# A helical minibinder for a bacterial thioredoxin domain

The starting design is a 76-residue minibinder that lays its second and third helices against a bacterial thioredoxin domain-containing protein. All structures and outcomes here come from computation, and none has been measured in an experiment.

Target sequence: MAVIVTNDQTFKQLISENEKVVVKYYADWCGACKMFAPKYRRVSDEEQYKDIVFLDVNAEENPDARHAAGVDNLPFLAIFKNGQLIEGSASGKEEYLRKLLEKLQQA

Starting design: NLSPEELRELLLREIEREIRKLRNAGVLTRRTFANTVNRMQARLMERLPDASEDERDDAAEAHSSAATRVHREYFQ

Co-folded model of the target and the binder:
């Protein structure tokens, strides 16, 4: 699935209307965010994750979405299940993303 | 050489110094902050041509973490 860029106007609706959501937080001045973005997009296209909604949020421009996950550094990844924050941490590592996705699908 | 924490601390001081120059010159904005930090990050990556992917990722994360702290200091 394509990564969905979202903002404070639509963030809560997307989180609440979808069972499994992962969010990547970035800023335009965050080099690690830019290096991680292609990895995030590639993982989002994998068949095994087709039931997960991948969101992208500019943390500088979207304080409500940022505060929903407690973003304290960038890049930041968070997973929401049925509208509830399950886990979030500052990381731009593909292996951490996959760990979060596995947790989100399971268990 | 440098631990991840030592590298982040060094980069923090470098970014703080450059951003303070912009502030003192009256030209610090969200845009000039981003342009300056992005240029500094690019320079950092150029100095790591033989680094592994993990080492480059760690350096980029240290730089982005330092930049986030400086951003919070000046822009809240």
């Amino acid at each position: 699935m394509a990564v969905i860029v979202t903002n404070d106007q639509t963030f809560k609706q997307l989180i609440s209307e979808n069972e499994k959501v992962v969010v990547k937080y970035y800023a335009d001045w965050c080099g690690a965010c830019k290096m991680f973005a292609p990895k995030y997009r590639r993982v989002s296209d994998e068949e095994q994750y087709k039931d997960i909604v991948f969101l992208d949020v500019n943390a500088e421009e979207n304080p409500d979405a940022r505060h929903a996950a407690g973003v304290d550094n960038l890049p930041f990844l968070a997973i929401f299940k049925n509208g509830q924050l399950i886990e979030g941490s500052a990381s731009g590592k593909e292996e951490y993303l996959r760990k979060l996705l596995e947790k989100l699908q399971q268990a | 050489n440098l631990s991840p924490e030592e590298l982040r601390e060094l980069l923090l001081r470098e970014i703080e110094r450059e951003i303070r120059k912009l502030r003192n010159a009256g030209v610090l904005t969200r845009r000039t902050f981003a342009n300056t930090v992005n240029r500094m990050q690019a320079r950092l990556m150029e100095r790591l041509p033989d680094a592994s992917e993990d080492e480059r990722d760690d350096a980029a994360e240290a730089h982005s973490s330092a930049a986030t702290r400086v951003h919070r200091e000046y822009f809240q």

The binder's F33, A34, V37, A67, T68 and H71 gather around W29, a loop tryptophan of the target. Salt bridges link binder R30 to target E60, binder E53 and D57 to target K39, and binder D58 to target K93. Helix 3 also hydrogen-bonds to the target's loop at D72 and N73.

Each candidate is made from the incumbent, the best design so far, and compared with it.

## Q41W + S64W

Q41 in helix 2 rests against target G31, while S64 in helix 3 hydrogen-bonds to the backbone of target G31 and A32. The candidate ranks far lower. The model cannot place it reliably on the target, perhaps because two indole rings need more room than this close approach allows.

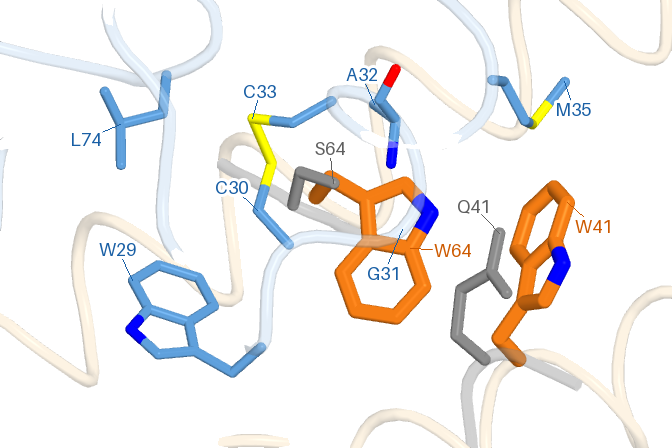
Q41W + S64W near target W29, G31 and A32, with old side chains in gray, new ones in orange and target residues in blue. The close-ups each come from a single predicted structure, whose polar contacts are dashed; only those that persist from model to model count as bonds in the text.

## T68I + H71W

In helix 3, T68 touches target W29 and hydrogen-bonds to N73; H71 touches the same tryptophan and hydrogen-bonds to target E60. The pair is expected to hurt badly. I68 reaches target L74 but cannot keep the hydrogen bond. W71 retains the histidine's partners and adds target R66, which now also lies near the binder's like-charged R72. The lost bond and the repulsion may outweigh the extra packing.

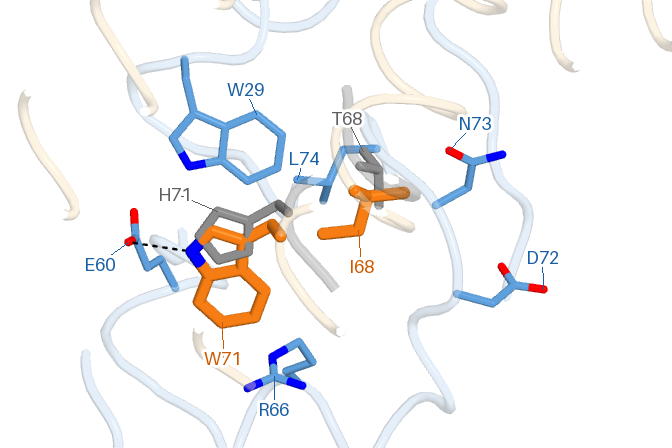
T68I + H71W with target W29, E60, R66, N73 and L74.

## R30F + F33L

R30 forms helix 2's salt bridge to target E60, and F33 leans on target W29. Together these changes are predicted to impair binding severely. No dependable complex emerges, so the cause is uncertain, although phenylalanine cannot pair with a carboxylate.

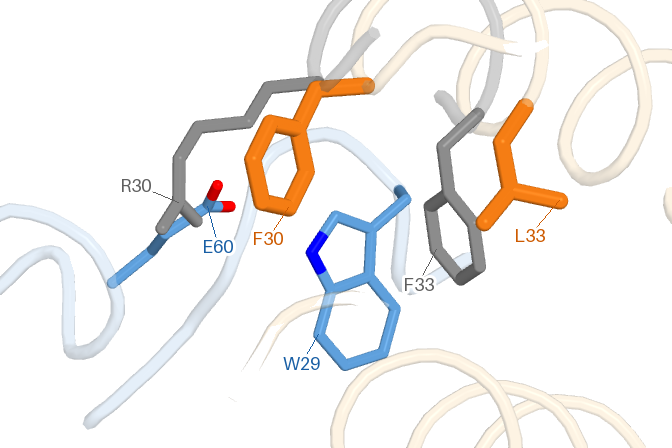
R30F + F33L with target W29 and E60.

## S64A + T68S

Both side chains shrink: S64, bonded to the target backbone at G31 and A32, and T68, which meets target W29 and N73. This candidate ranks higher and becomes the incumbent. A64 lightly brushes target W29, C30, A32, L74 and P75. S68 still touches W29 and N73, but its hydrogen bond moves to the L74 backbone. Binder R30, N38 and E61 also gain packing, suggesting that smaller residues let the helices settle closer, though neither change can be credited alone.

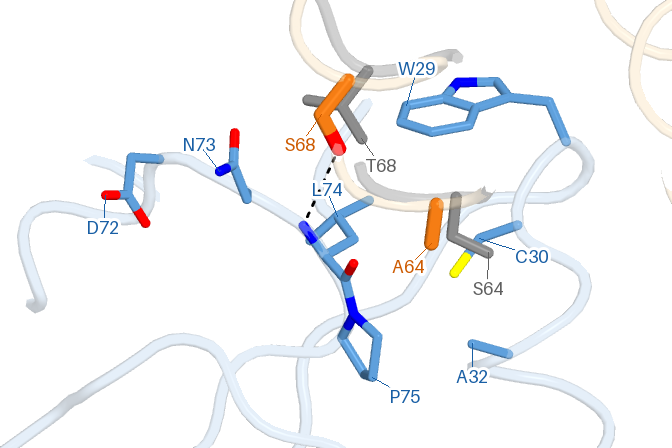
S64A + T68S among target W29, C30, A32, N73, L74 and P75.

## R30E + M45G

In the incumbent's helix 2, R30 pairs with target E60 and M45 lies against target M35. The result ranks much lower. E30 sets one negative charge beside another, and G45 has no lasting contact. Repulsion is a plausible cause, as is the loss of packing and helix stability that glycine can bring.

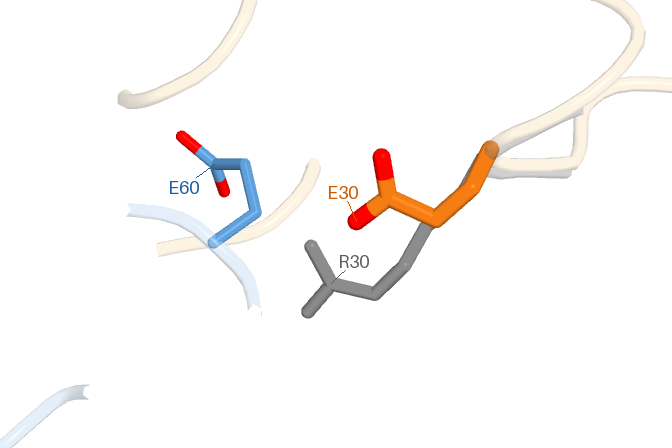
R30E beside target E60.

## H71W

H71, which touches target W29 and hydrogen-bonds to E60, now changes alone. Tryptophan is expected to hurt. It keeps both partners, but binder R30 loses its salt bridge to E60. The larger ring probably disturbs an arrangement in which two binder residues share one glutamate.

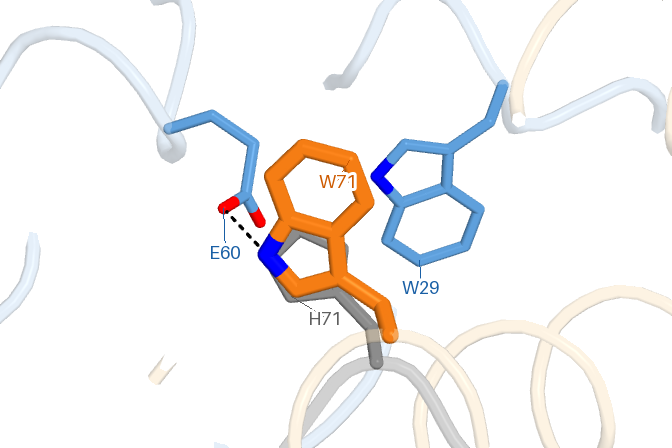
H71W with target W29 and E60.

## E61D + R69N

E61 in helix 3 lies along target S91, G92 and K93, hydrogen-bonding to the backbone of the last two; R69 only grazes target N73. The candidate ranks lower. D61 makes just faint contacts, while N69 grazes N73 as before. Aspartate may be too short to hold the loop.

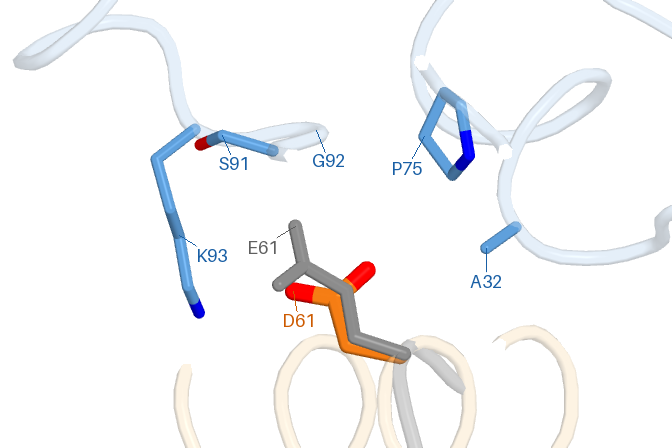
E61D near target S91, G92 and K93.

## D58Q

D58 in helix 3 forms a salt bridge with target K93. Neutralizing it is predicted to impair binding. Q58 finds no steady partner, and the bridge from binder E53 to target K39 also disappears, so the charge appears to help anchor this end of the helix.

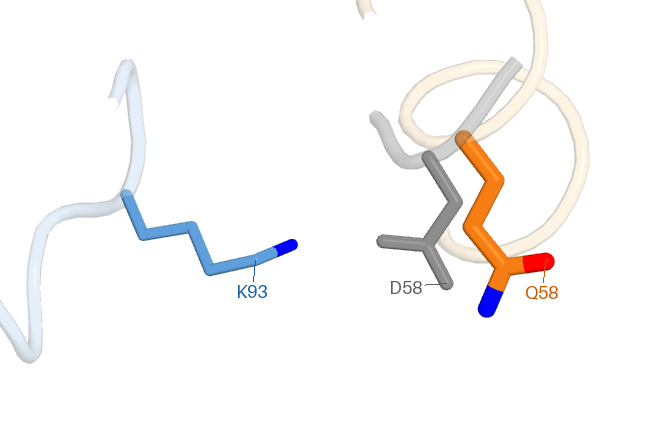
D58Q beside target K93.

## R56L

R56 in helix 3 makes only glancing contact with target M35. The ranking is essentially unchanged, and the incumbent stays. Leucine is just as loosely engaged, suggesting that this position contributes little.

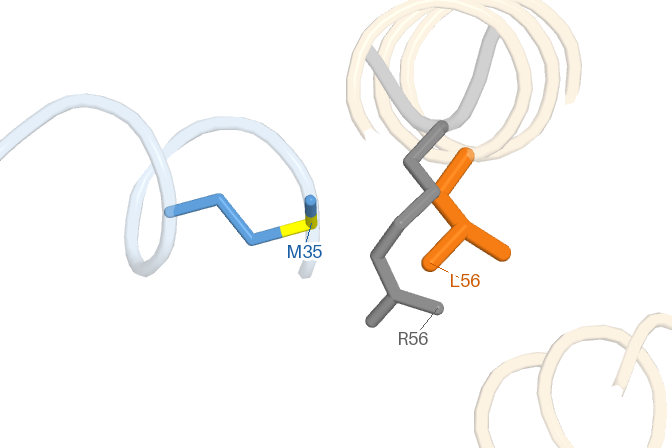
R56L beside target M35.

## N38M + H71R

N38 in helix 2 hydrogen-bonds to the backbone of target D28, H71 bonds to target E60, and both touch target W29. The combination ranks far below the incumbent. R71 forms a salt bridge with E60 and both residues stay on W29, but M38 loses the backbone bond and binder S68 slips off the tryptophan. The new charge pair apparently cannot make up for those losses.

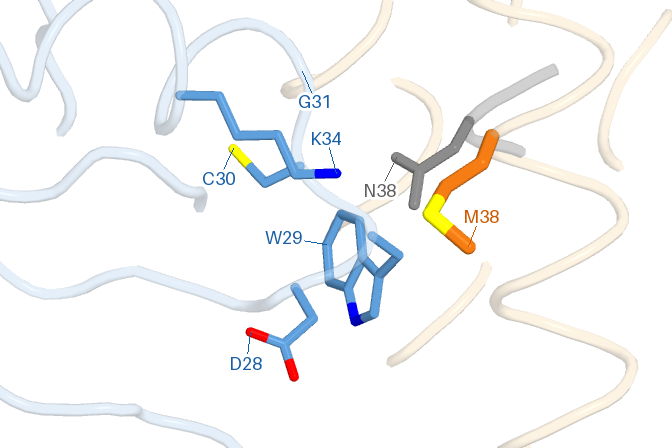
N38M near target D28, W29 and K34.

## A64R + R69N

A64 sits lightly among target W29, C30, A32, L74 and P75, and R69 skims target N73. The changes are expected to hurt greatly, and the model offers no trustworthy placement. Crowding at position 64 would fit the earlier tryptophan result, but neither bulky residue is tested alone.

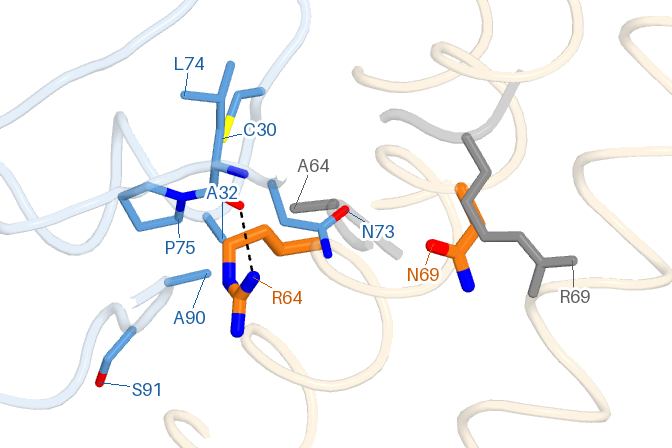
A64R + R69N near target C30, A32, N73, L74 and P75.

## H71V

H71 spans target W29 and E60. With valine there, the design ranks much lower. V71 touches only W29, and binder R30, V37 and E61 lose packing too. Given the tryptophan result, the site seems to need both a hydrogen-bonding group and roughly histidine's size.

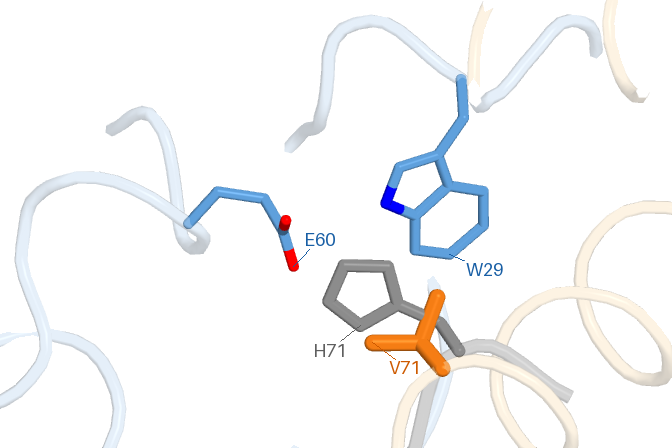
H71V with target W29 and E60.

## D58I

D58, the partner of target K93, becomes hydrophobic. This is predicted to impair binding sharply. I58 scarcely reaches the lysine. As with glutamine, the missing negative charge is the likely problem.

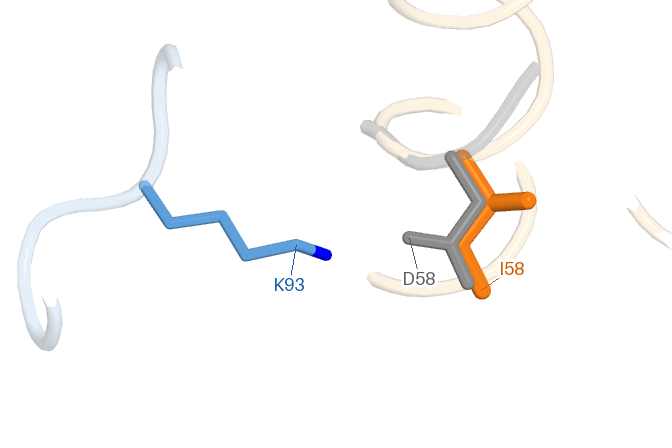
D58I beside target K93.

## R72Y

R72, late in helix 3, hydrogen-bonds to target N73 and the backbone of target D72. The candidate drops far down the ranking. Y72 holds no stable contact, and binder R30 and E61 lose packing. Arginine's reach and multiple hydrogen-bond donors probably suit this polar loop better than a rigid ring.

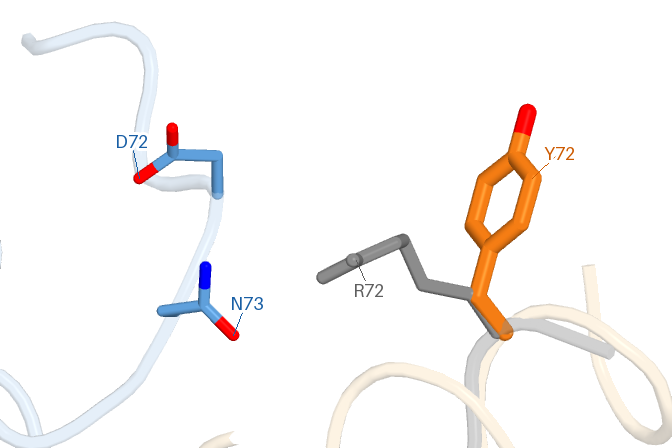
R72Y near target D72 and N73.

## D57Y

D57 in helix 3 makes a salt bridge with target K39. Tyrosine is predicted to improve binding, and it is carried forward. Y57 lies against target A32, M35 and G92 and hydrogen-bonds to the G92 backbone. Both bridges to K39 are absent in this model, so covering that largely nonpolar patch seems to be worth more.

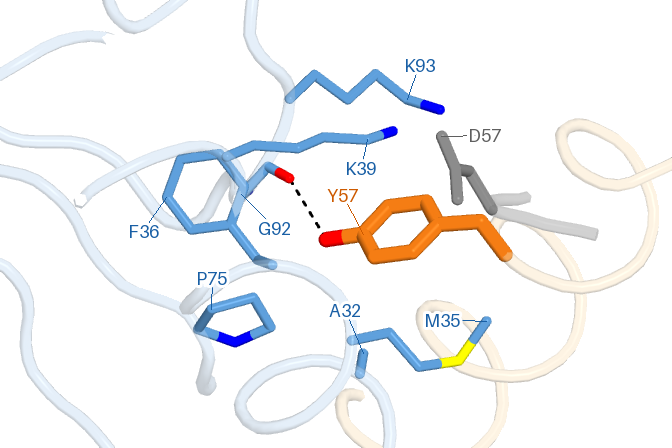
D57Y among target A32, M35, K39 and G92.

## V37I + A67N

V37 in helix 2 and A67 in helix 3 both sit against target W29. Enlarging them is expected to hurt considerably. Both replacements still touch the ring, but binder N38 loses its hold on target D28 and W29, and E61 loses its bond to target G92. The added bulk may push the helices out of position.

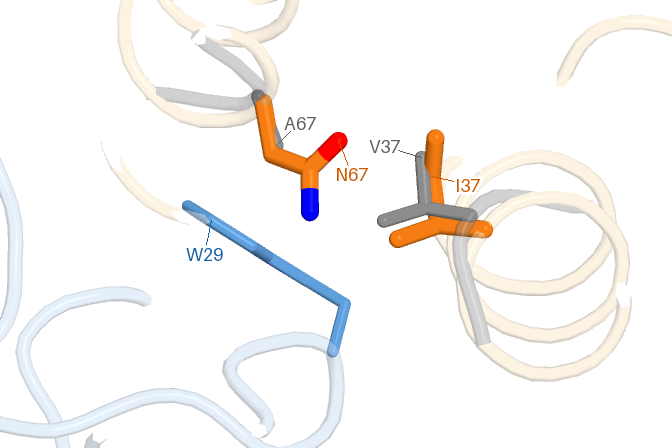
V37I + A67N around target W29.

## Q41D + S65T

Q41 now only brushes target G31, while S65 in helix 3 hydrogen-bonds to target N73. The pair ranks higher and becomes the incumbent. D41 remains marginal, and T65 rests against N73 without the hydrogen bond. Threonine's methyl group may fit well there, but the contacts do not clearly explain the gain.

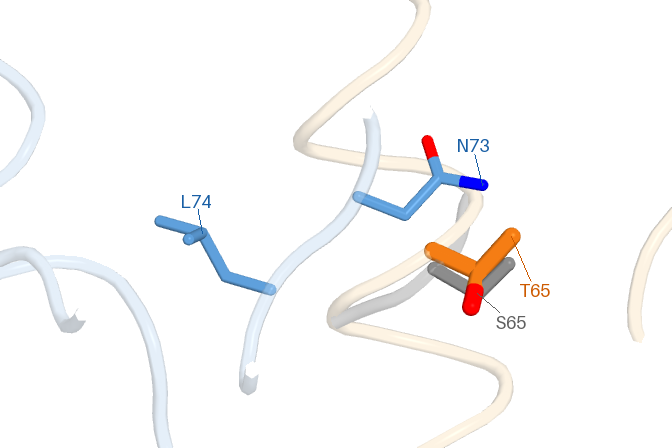
S65T near target N73 and L74.

## F33V + E61K

F33 contacts target W29, and E61 by now merely skims target A32, S91 and G92. This candidate ranks lower and is set aside. K61 hydrogen-bonds to target N73 and the L74 backbone, but V33 no longer reaches W29, and binder R30 and H71 lose packing against target E60. Those losses may outweigh the new bonds.

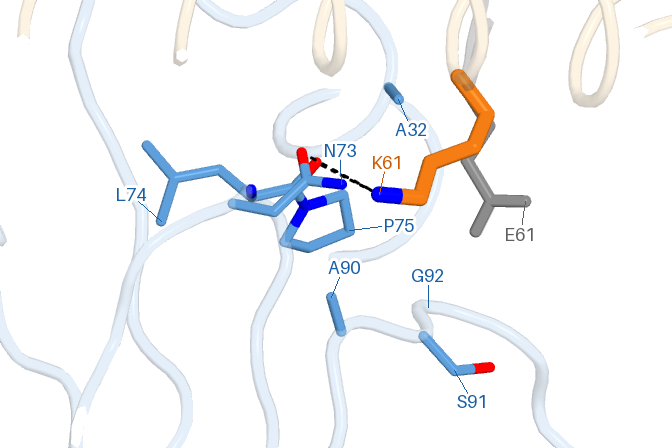
E61K near target N73, L74, S91 and G92.

## The resulting design

The best design carries Q41D + D57Y + S64A + S65T + T68S. It ranks far higher than the start, and its interface is predicted with confidence, including a restored salt bridge from binder E53 to target K39.

Final sequence: NLSPEELRELLLREIEREIRKLRNAGVLTRRTFANTVNRMDARLMERLPDASEDERYDAAEAHATAASRVHREYFQ

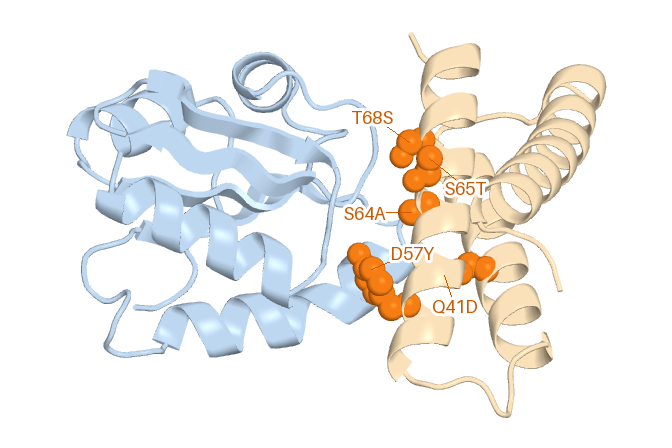
The whole final complex, with the target in pale blue, the binder in pale orange and the changed side chains as orange spheres.

## What the target wants

The predictions favor a snug enclosure of target W29 by binder F33, A34, V37, N38, A67, S68 and H71, with N38 also bonding to the target backbone. Small residues are preferred at binder positions 64 and 68, and candidates that enlarge 37, 64 or 67 rank far lower, although that evidence all comes from paired changes.

Around this core, the favored binder keeps R30 and H71 on target E60, a negative charge at 58 for target K93, and R72 on the target's D72 and N73. Tyrosine at 57 suits the patch formed by target A32, M35 and G92. D41 and T65 are supported only as a pair, and position 56 accepts either arginine or leucine.

The predictions argue against crowding the center, placing an acid beside target E60, replacing H71, or giving up the polar anchors at binder positions 58 and 72.